The target was a peptidase C39-like domain-containing protein from Nocardioides daphniae, possibly a single domain of the full protein. Its binding site was a largely nonpolar face formed by several strands, bordered by loops bearing both polar and nonpolar side chains.

Target sequence: MTGVRHRVGVVRLAPVRAVPRVRAALEAGHPVALYLGSRTLPRHVVLALPPQVSDTTADRWAVYDPATGRVRHLPVARWTSGTVDECSWPVPWGVVAPELRTGR

The starting design was a 71-residue minibinder that met this site with two helices.

Starting sequence: MKFGVLKIIVDKKTGKAEFKLIKGKKVSPTELMEAGADFLFEALAKFSPETLANVSKEFDKFVDKVEKEQQ

In silico complex, binder last:
Amino acid sequence: MTGVRHRVGVVRLAPVRAVPRVRAALEAGHPVALYLGSRTLPRHVVLALPPQVSDTTADRWAVYDPATGRVRHLPVARWTSGTVDECSWPVPWGVVAPELRTGR
Amino acid sequence: MKFGVLKIIVDKKTGKAEFKLIKGKKVSPTELMEAGADFLFEALAKFSPETLANVSKEFDKFVDKVEKEQQ
């Protein structure tokens, strides 16, 4: 056992449900993988960065895209609306964050 | 390198990457996300930013092919 385990939370039907989990992980200093895609398949994974090393806030996540090496900003309202900006993969599919125990 | 249903071979000299599904043609969205996330976290720890960008772009092309084949 070598640290925090990560579990994929599928959010395709209700991306708003993942927001508390993403916020908690980011506030704790853990980056969170955000999976984006088309209507049919998860296609592209980006990395939401914690506020300790980025300008992430509760309402706007700094998101590193490994394919470009750039950090962009994702308003949480766009994530919850189910369409993330005008990129090629606008549909939220999942989050990958540290596993949290039931009841904390 | 293996990450769940995903096998990756990276040639450090050329920067080329080859991706394969260990399970064959069909993969569930959950399986793909688990593999892709594990790959991302490992790649962040091991690759330079330039290598990571190249490999990430190759992964995006691979997943596009998977999506078209599974439609």

All structures and changes in binding were computed from modelled interfaces, and none was measured. Each round mutated the working design, the best found up to that point, and was compared with it.

In round 1, where G36Y and E67Q were made, predicted affinity slipped. Y36, in the first helix, lay against target V45, which glycine had only grazed. Q67, in the second, kept its contact with target L41 but lost the glutamate's hydrogen bonds to target S38 and T40 and its salt bridge to target R43. Losing these polar links was a plausible cost, although the tyrosine may also have contributed.

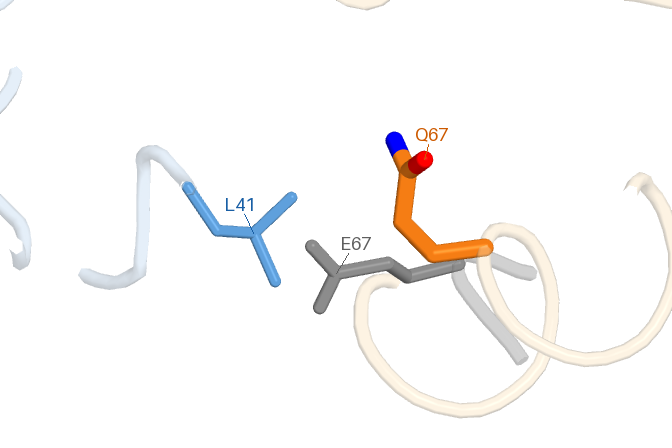
E67Q near target L41, with the old binder laid onto the new pose; the old side chain is gray, the new one orange and target residues blue. In every panel, a dashed line is a polar contact in that particular model; the text goes by what most predictions agree on, which may be fewer bonds.

In round 2, the A37N and L52F variant's predicted interaction with the target was greatly weakened. A37 had rested on target V96 and L52 on target P66, but the variant could not be placed reliably. A polar amide against valine or a bulkier ring near the proline could each have been responsible.

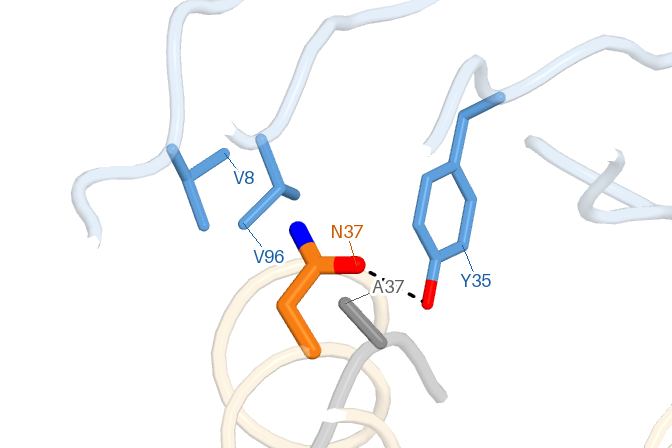
A37N with target V8, Y35 and V96.

In round 3, computed binding strength for D64N with E67P was lower than for the working design. N64 hydrogen-bonded to target R43 in place of a salt bridge, while P67 retained only the contact with target L41. Both acids that had paired with the arginine were gone, and proline may also have distorted the second helix.

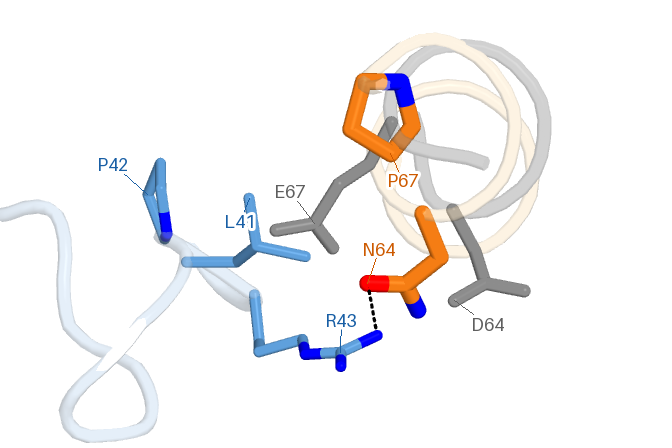
E67P and D64N with target L41, P42 and R43, the old binder laid onto the new pose.

In round 4, where V63A and D64L were made, modelled affinity fell. Both original residues had lain against target R43. A63 merely brushed target P42, L64 made no persistent contact, and binder E67 also lost its salt bridge. Leucine could not supply the negative charge that appeared to suit this spot.

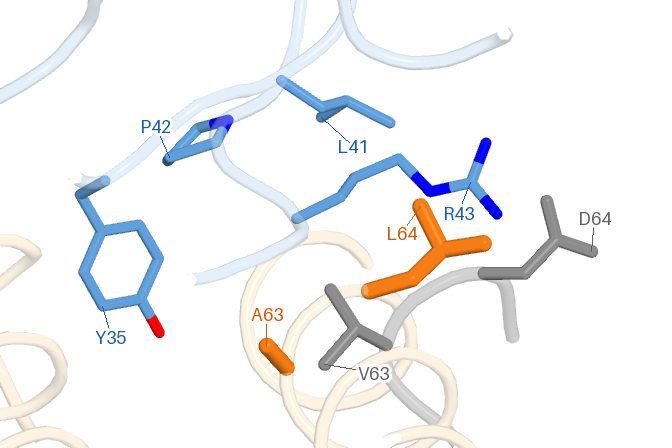
V63A and D64L with target Y35, L41, P42 and R43.

In round 5, F41S with K57F was predicted to weaken the interaction severely. Binder F41 had covered target H6, A33 and L47, and K57 had touched target A67. No dependable binding arrangement emerged. A small, polar serine would probably leave the patch beneath the ring uncovered, though its effect was not separated from that of K57F.

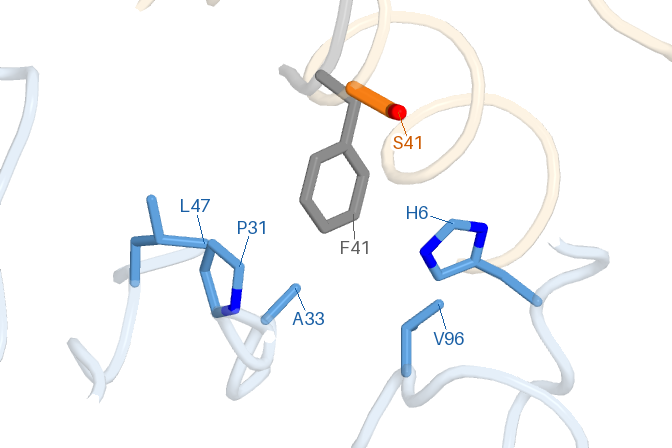
F41S with target H6, P31, A33, L47 and V96.

In round 6, predicted binding for F41L with V63Q was weaker than for the working design. The leucine reached only target H6, giving up A33 and L47. Q63 added hydrogen bonds to target Y35 and the backbone of R43, but binder P29, L32 and L40 each lost nonpolar contact. The new bonds apparently did not compensate.

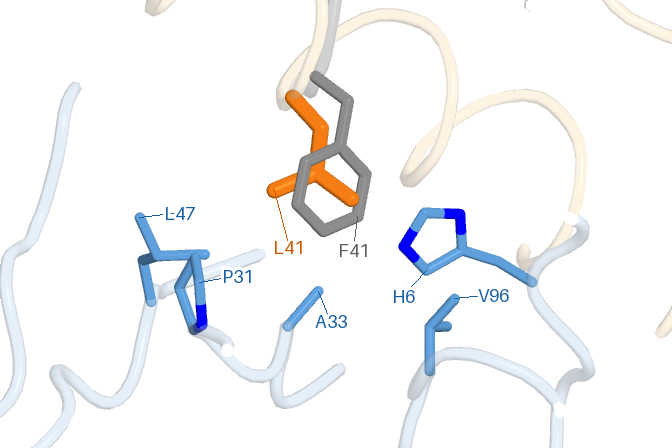
F41L with target H6, P31, A33, L47 and V96.

In round 7, where L44V and V63A were made, predicted affinity climbed, and both mutations were carried forward. V44 lost the leucine's contact with target L47, while A63 still lay against target R43. Binder M33 gained contact with target V10, and binder V66 with target L41. The smaller side chains may together have let the helices settle more favorably. Because V63A had also appeared in round 4, the loss there more likely reflected D64L.

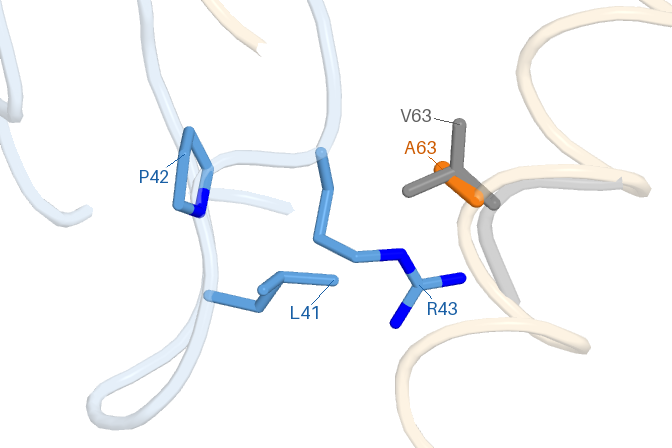
V63A with target L41, P42 and R43.

In round 8, the modelled interaction of the E34Q and A53V variant was strengthened, and both mutations were retained. Q34 stayed against target V8 and added hydrogen bonds to the backbone of target H6 and V8; an amide can donate such bonds, whereas a charged carboxylate cannot. V53 touched target A67, as alanine had, with a larger nonpolar surface. Binder M33 and F41 also reached target G94 and P31, respectively, although binder S56 lost a hydrogen bond to the backbone of target A67. Either mutation could have supplied the gain.

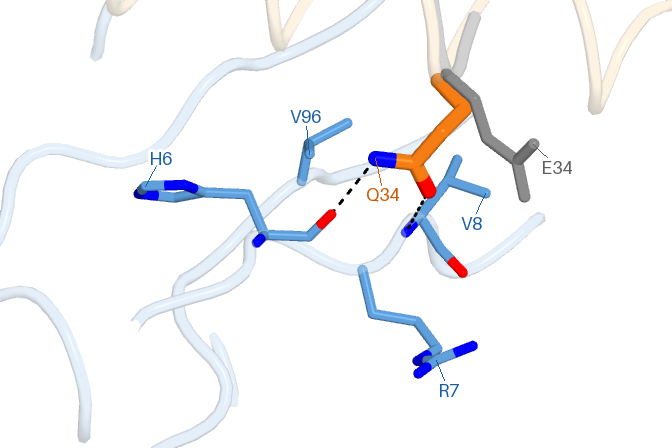
E34Q with target H6, R7, V8 and V96.

In round 9, computed binding strength for A63I with D64K was below that of the working design. Both new residues touched target R43, but the salt bridge from position 64 disappeared, as did contacts of binder D60 with target W89 and binder V66 with target L41. Placing lysine beside arginine probably turned attraction into repulsion.

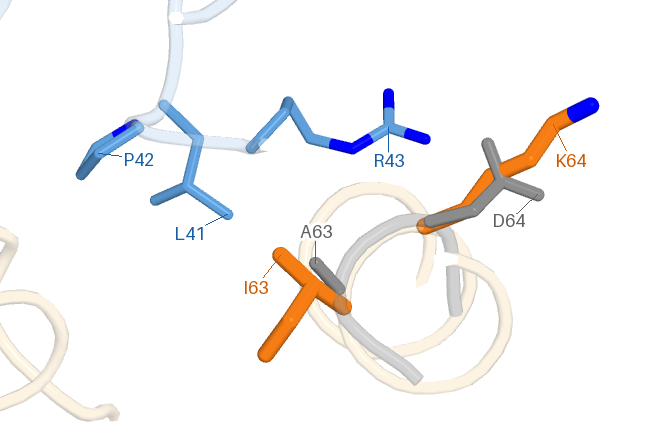
A63I and D64K with target L41, P42 and R43.

In round 10, where S56Y alone was made, predicted affinity rose, and the mutation joined the working design. Tyrosine met the same target residues as serine, P66 and A67, but its ring presumably covered them better, as aromatic faces stack well on proline. Binder V53 reached target T68, and binder D60 gained a salt bridge and a backbone hydrogen bond to target R43. Binder M33, L52 and K57 gave up contacts with target V10, Y64 and A67, respectively.

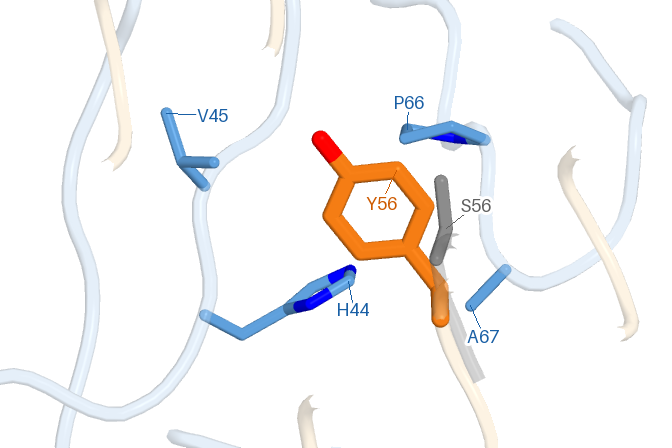
S56Y with target H44, V45, P66 and A67.

In round 11, the G36S variant's predicted interaction was sharply weakened. Glycine had only skimmed target Y35 and V45. Serine hydrogen-bonded to target Y35, as did the backbone of binder M33 and A37, while binder L40 lost contact with target V46. The contacts did not readily explain so large a drop. Nor was size alone a clear explanation, since the earlier variant bearing tyrosine here had suffered less.

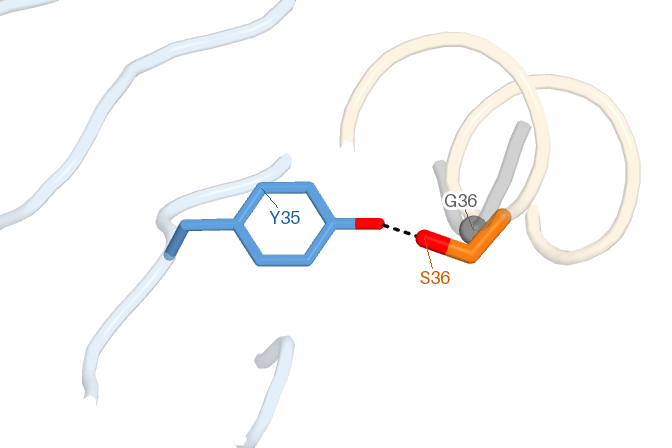
G36S with target Y35.

In round 12, modelled binding for G36S with E69A was far weaker than for the working design. The hydrogen bonds to target Y35 and the lost contact with target V46 recurred. Binder position 69 did not consistently touch the target as either residue, so the serine probably accounted for the result.

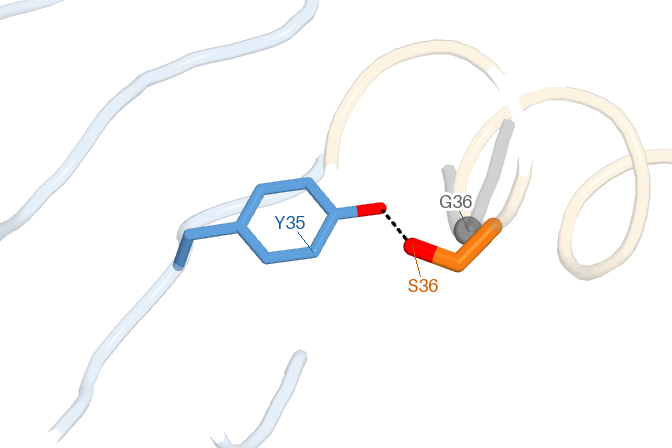
G36S, from the variant also carrying E69A, with target Y35.

In round 13, where L40H was made, predicted affinity dropped steeply. Binder L40 had sat among target V45, V46, L47 and P66, and with histidine no credible complex was obtained. This hydrophobic cluster likely had little tolerance for a rigid, polar ring.

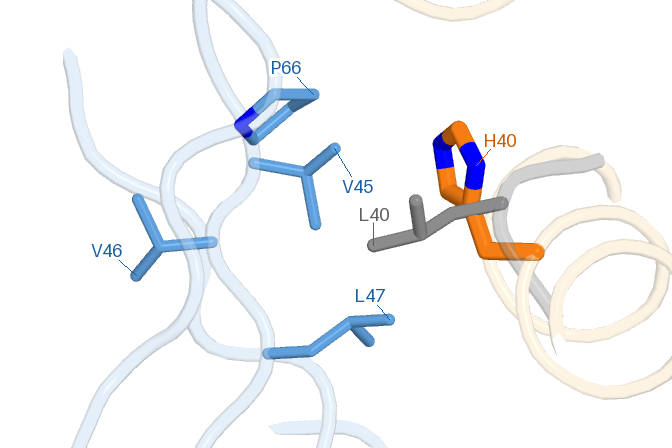
L40H with target V45, V46, L47 and P66.

In round 14, the computed interaction of the K16N variant was essentially preserved, and the working design was left unchanged. This position lay in a binder strand, where neither lysine nor asparagine engaged the target.

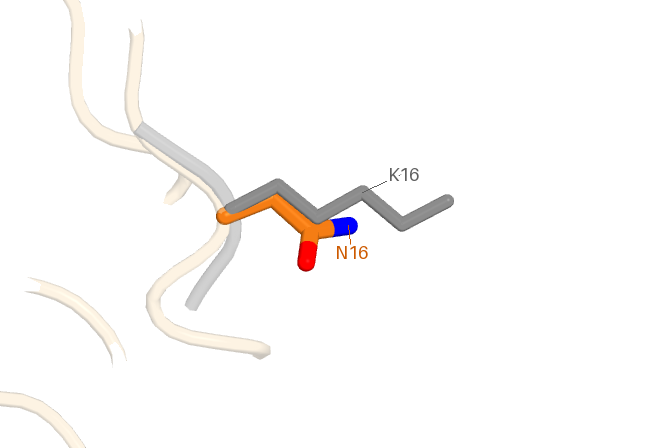
K16N, with no target residue close enough to be drawn.

In round 15, predicted binding strength for A63V with D64W was far below that of the working design. Both new side chains lay against target R43, but the salt bridges from positions 64 and 60 were lost, along with the backbone hydrogen bond from D60. A new hydrogen bond from D60 to target H44 apparently could not offset this.

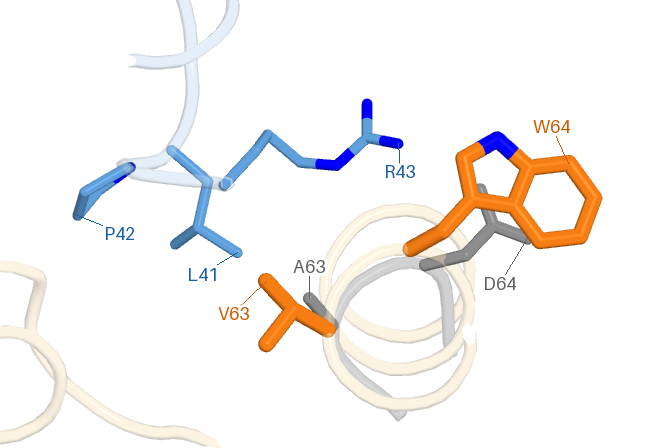
A63V and D64W with target L41, P42 and R43.

In round 16, where F41L alone was made, predicted affinity was roughly preserved, and the mutation was not adopted. Leucine kept contact with target H6 but no longer reached P31, A33 or L47. The ring thus seemed dispensable if a sizeable nonpolar side chain remained. This pointed toward V63Q as the liability in round 6, although the background had since changed.

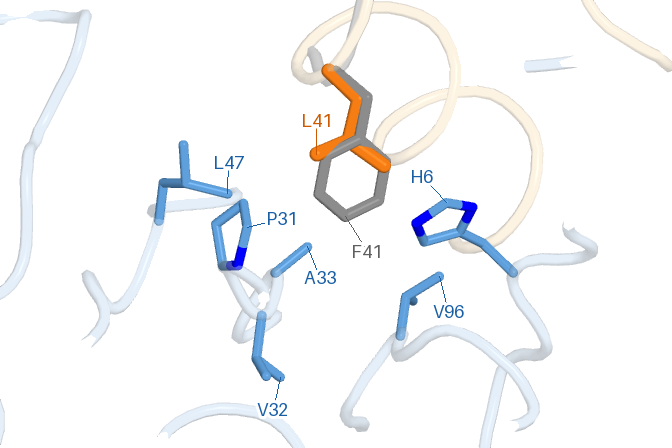
F41L with target H6, P31, V32, A33, L47 and V96.

In round 17, M33K with L52Q was predicted to weaken the interaction greatly. Binder M33 had nestled among target V8, Y35, P42, W93 and G94, whereas L52 had only light contact with target Y64 and P66. The variant had no reliable placement. Burying a charge at position 33 was the likelier cause, although the mutations were not tried separately.

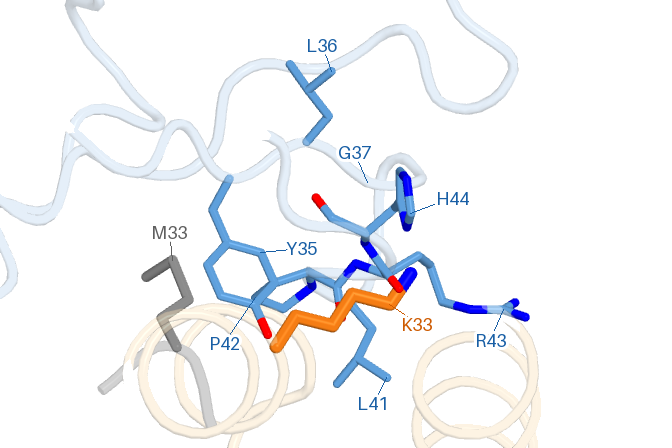
M33K with target Y35, L36, G37, L41, P42, R43 and H44, the variant laid onto the earlier design's pose.

The best design overall was that of round 10, carrying E34Q, L44V, A53V, S56Y and V63A. Its interface was modelled with confidence, and its predicted binding was far stronger than that of the starting design.

Final sequence: MKFGVLKIIVDKKTGKAEFKLIKGKKVSPTELMQAGADFLFEAVAKFSPETLVNVYKEFDKFADKVEKEQQ

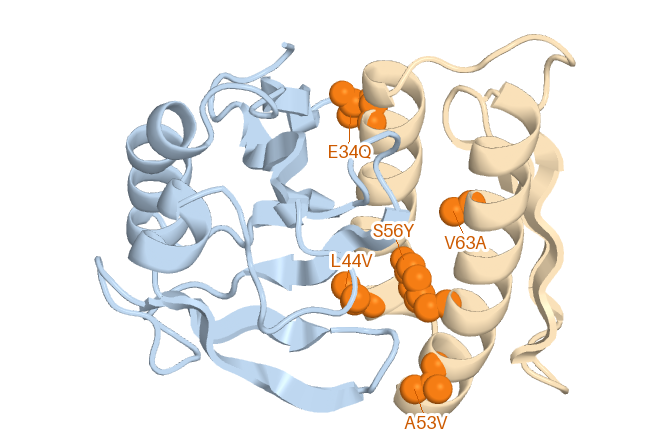
The final complex, with the target in pale blue, the binder in pale orange and side chains that differ from the start as orange spheres.

Taken together, the predictions favored a mostly nonpolar first helix against the target's strands: leucine at 40 on target V45, V46, L47 and P66, methionine at 33 near target Y35 and W93, phenylalanine or leucine at 41, glycine at 36 and alanine at 37. Glutamine at 34, bonded to the target backbone, and valine at 44 were each favored as part of a pair of mutations. In the second helix, they favored tyrosine at 56 and valine at 53 against the target's P66–T68 loop, with alanine at 63 and acids at 60, 64 and 67 around target R43. They argued most directly against serine at 36 and histidine at 40 and, from paired mutations, against polar residues at 33, 37 and 41 and replacement of the acids at 64 and 67. Added hydrogen bonds did not by themselves ensure better predicted binding.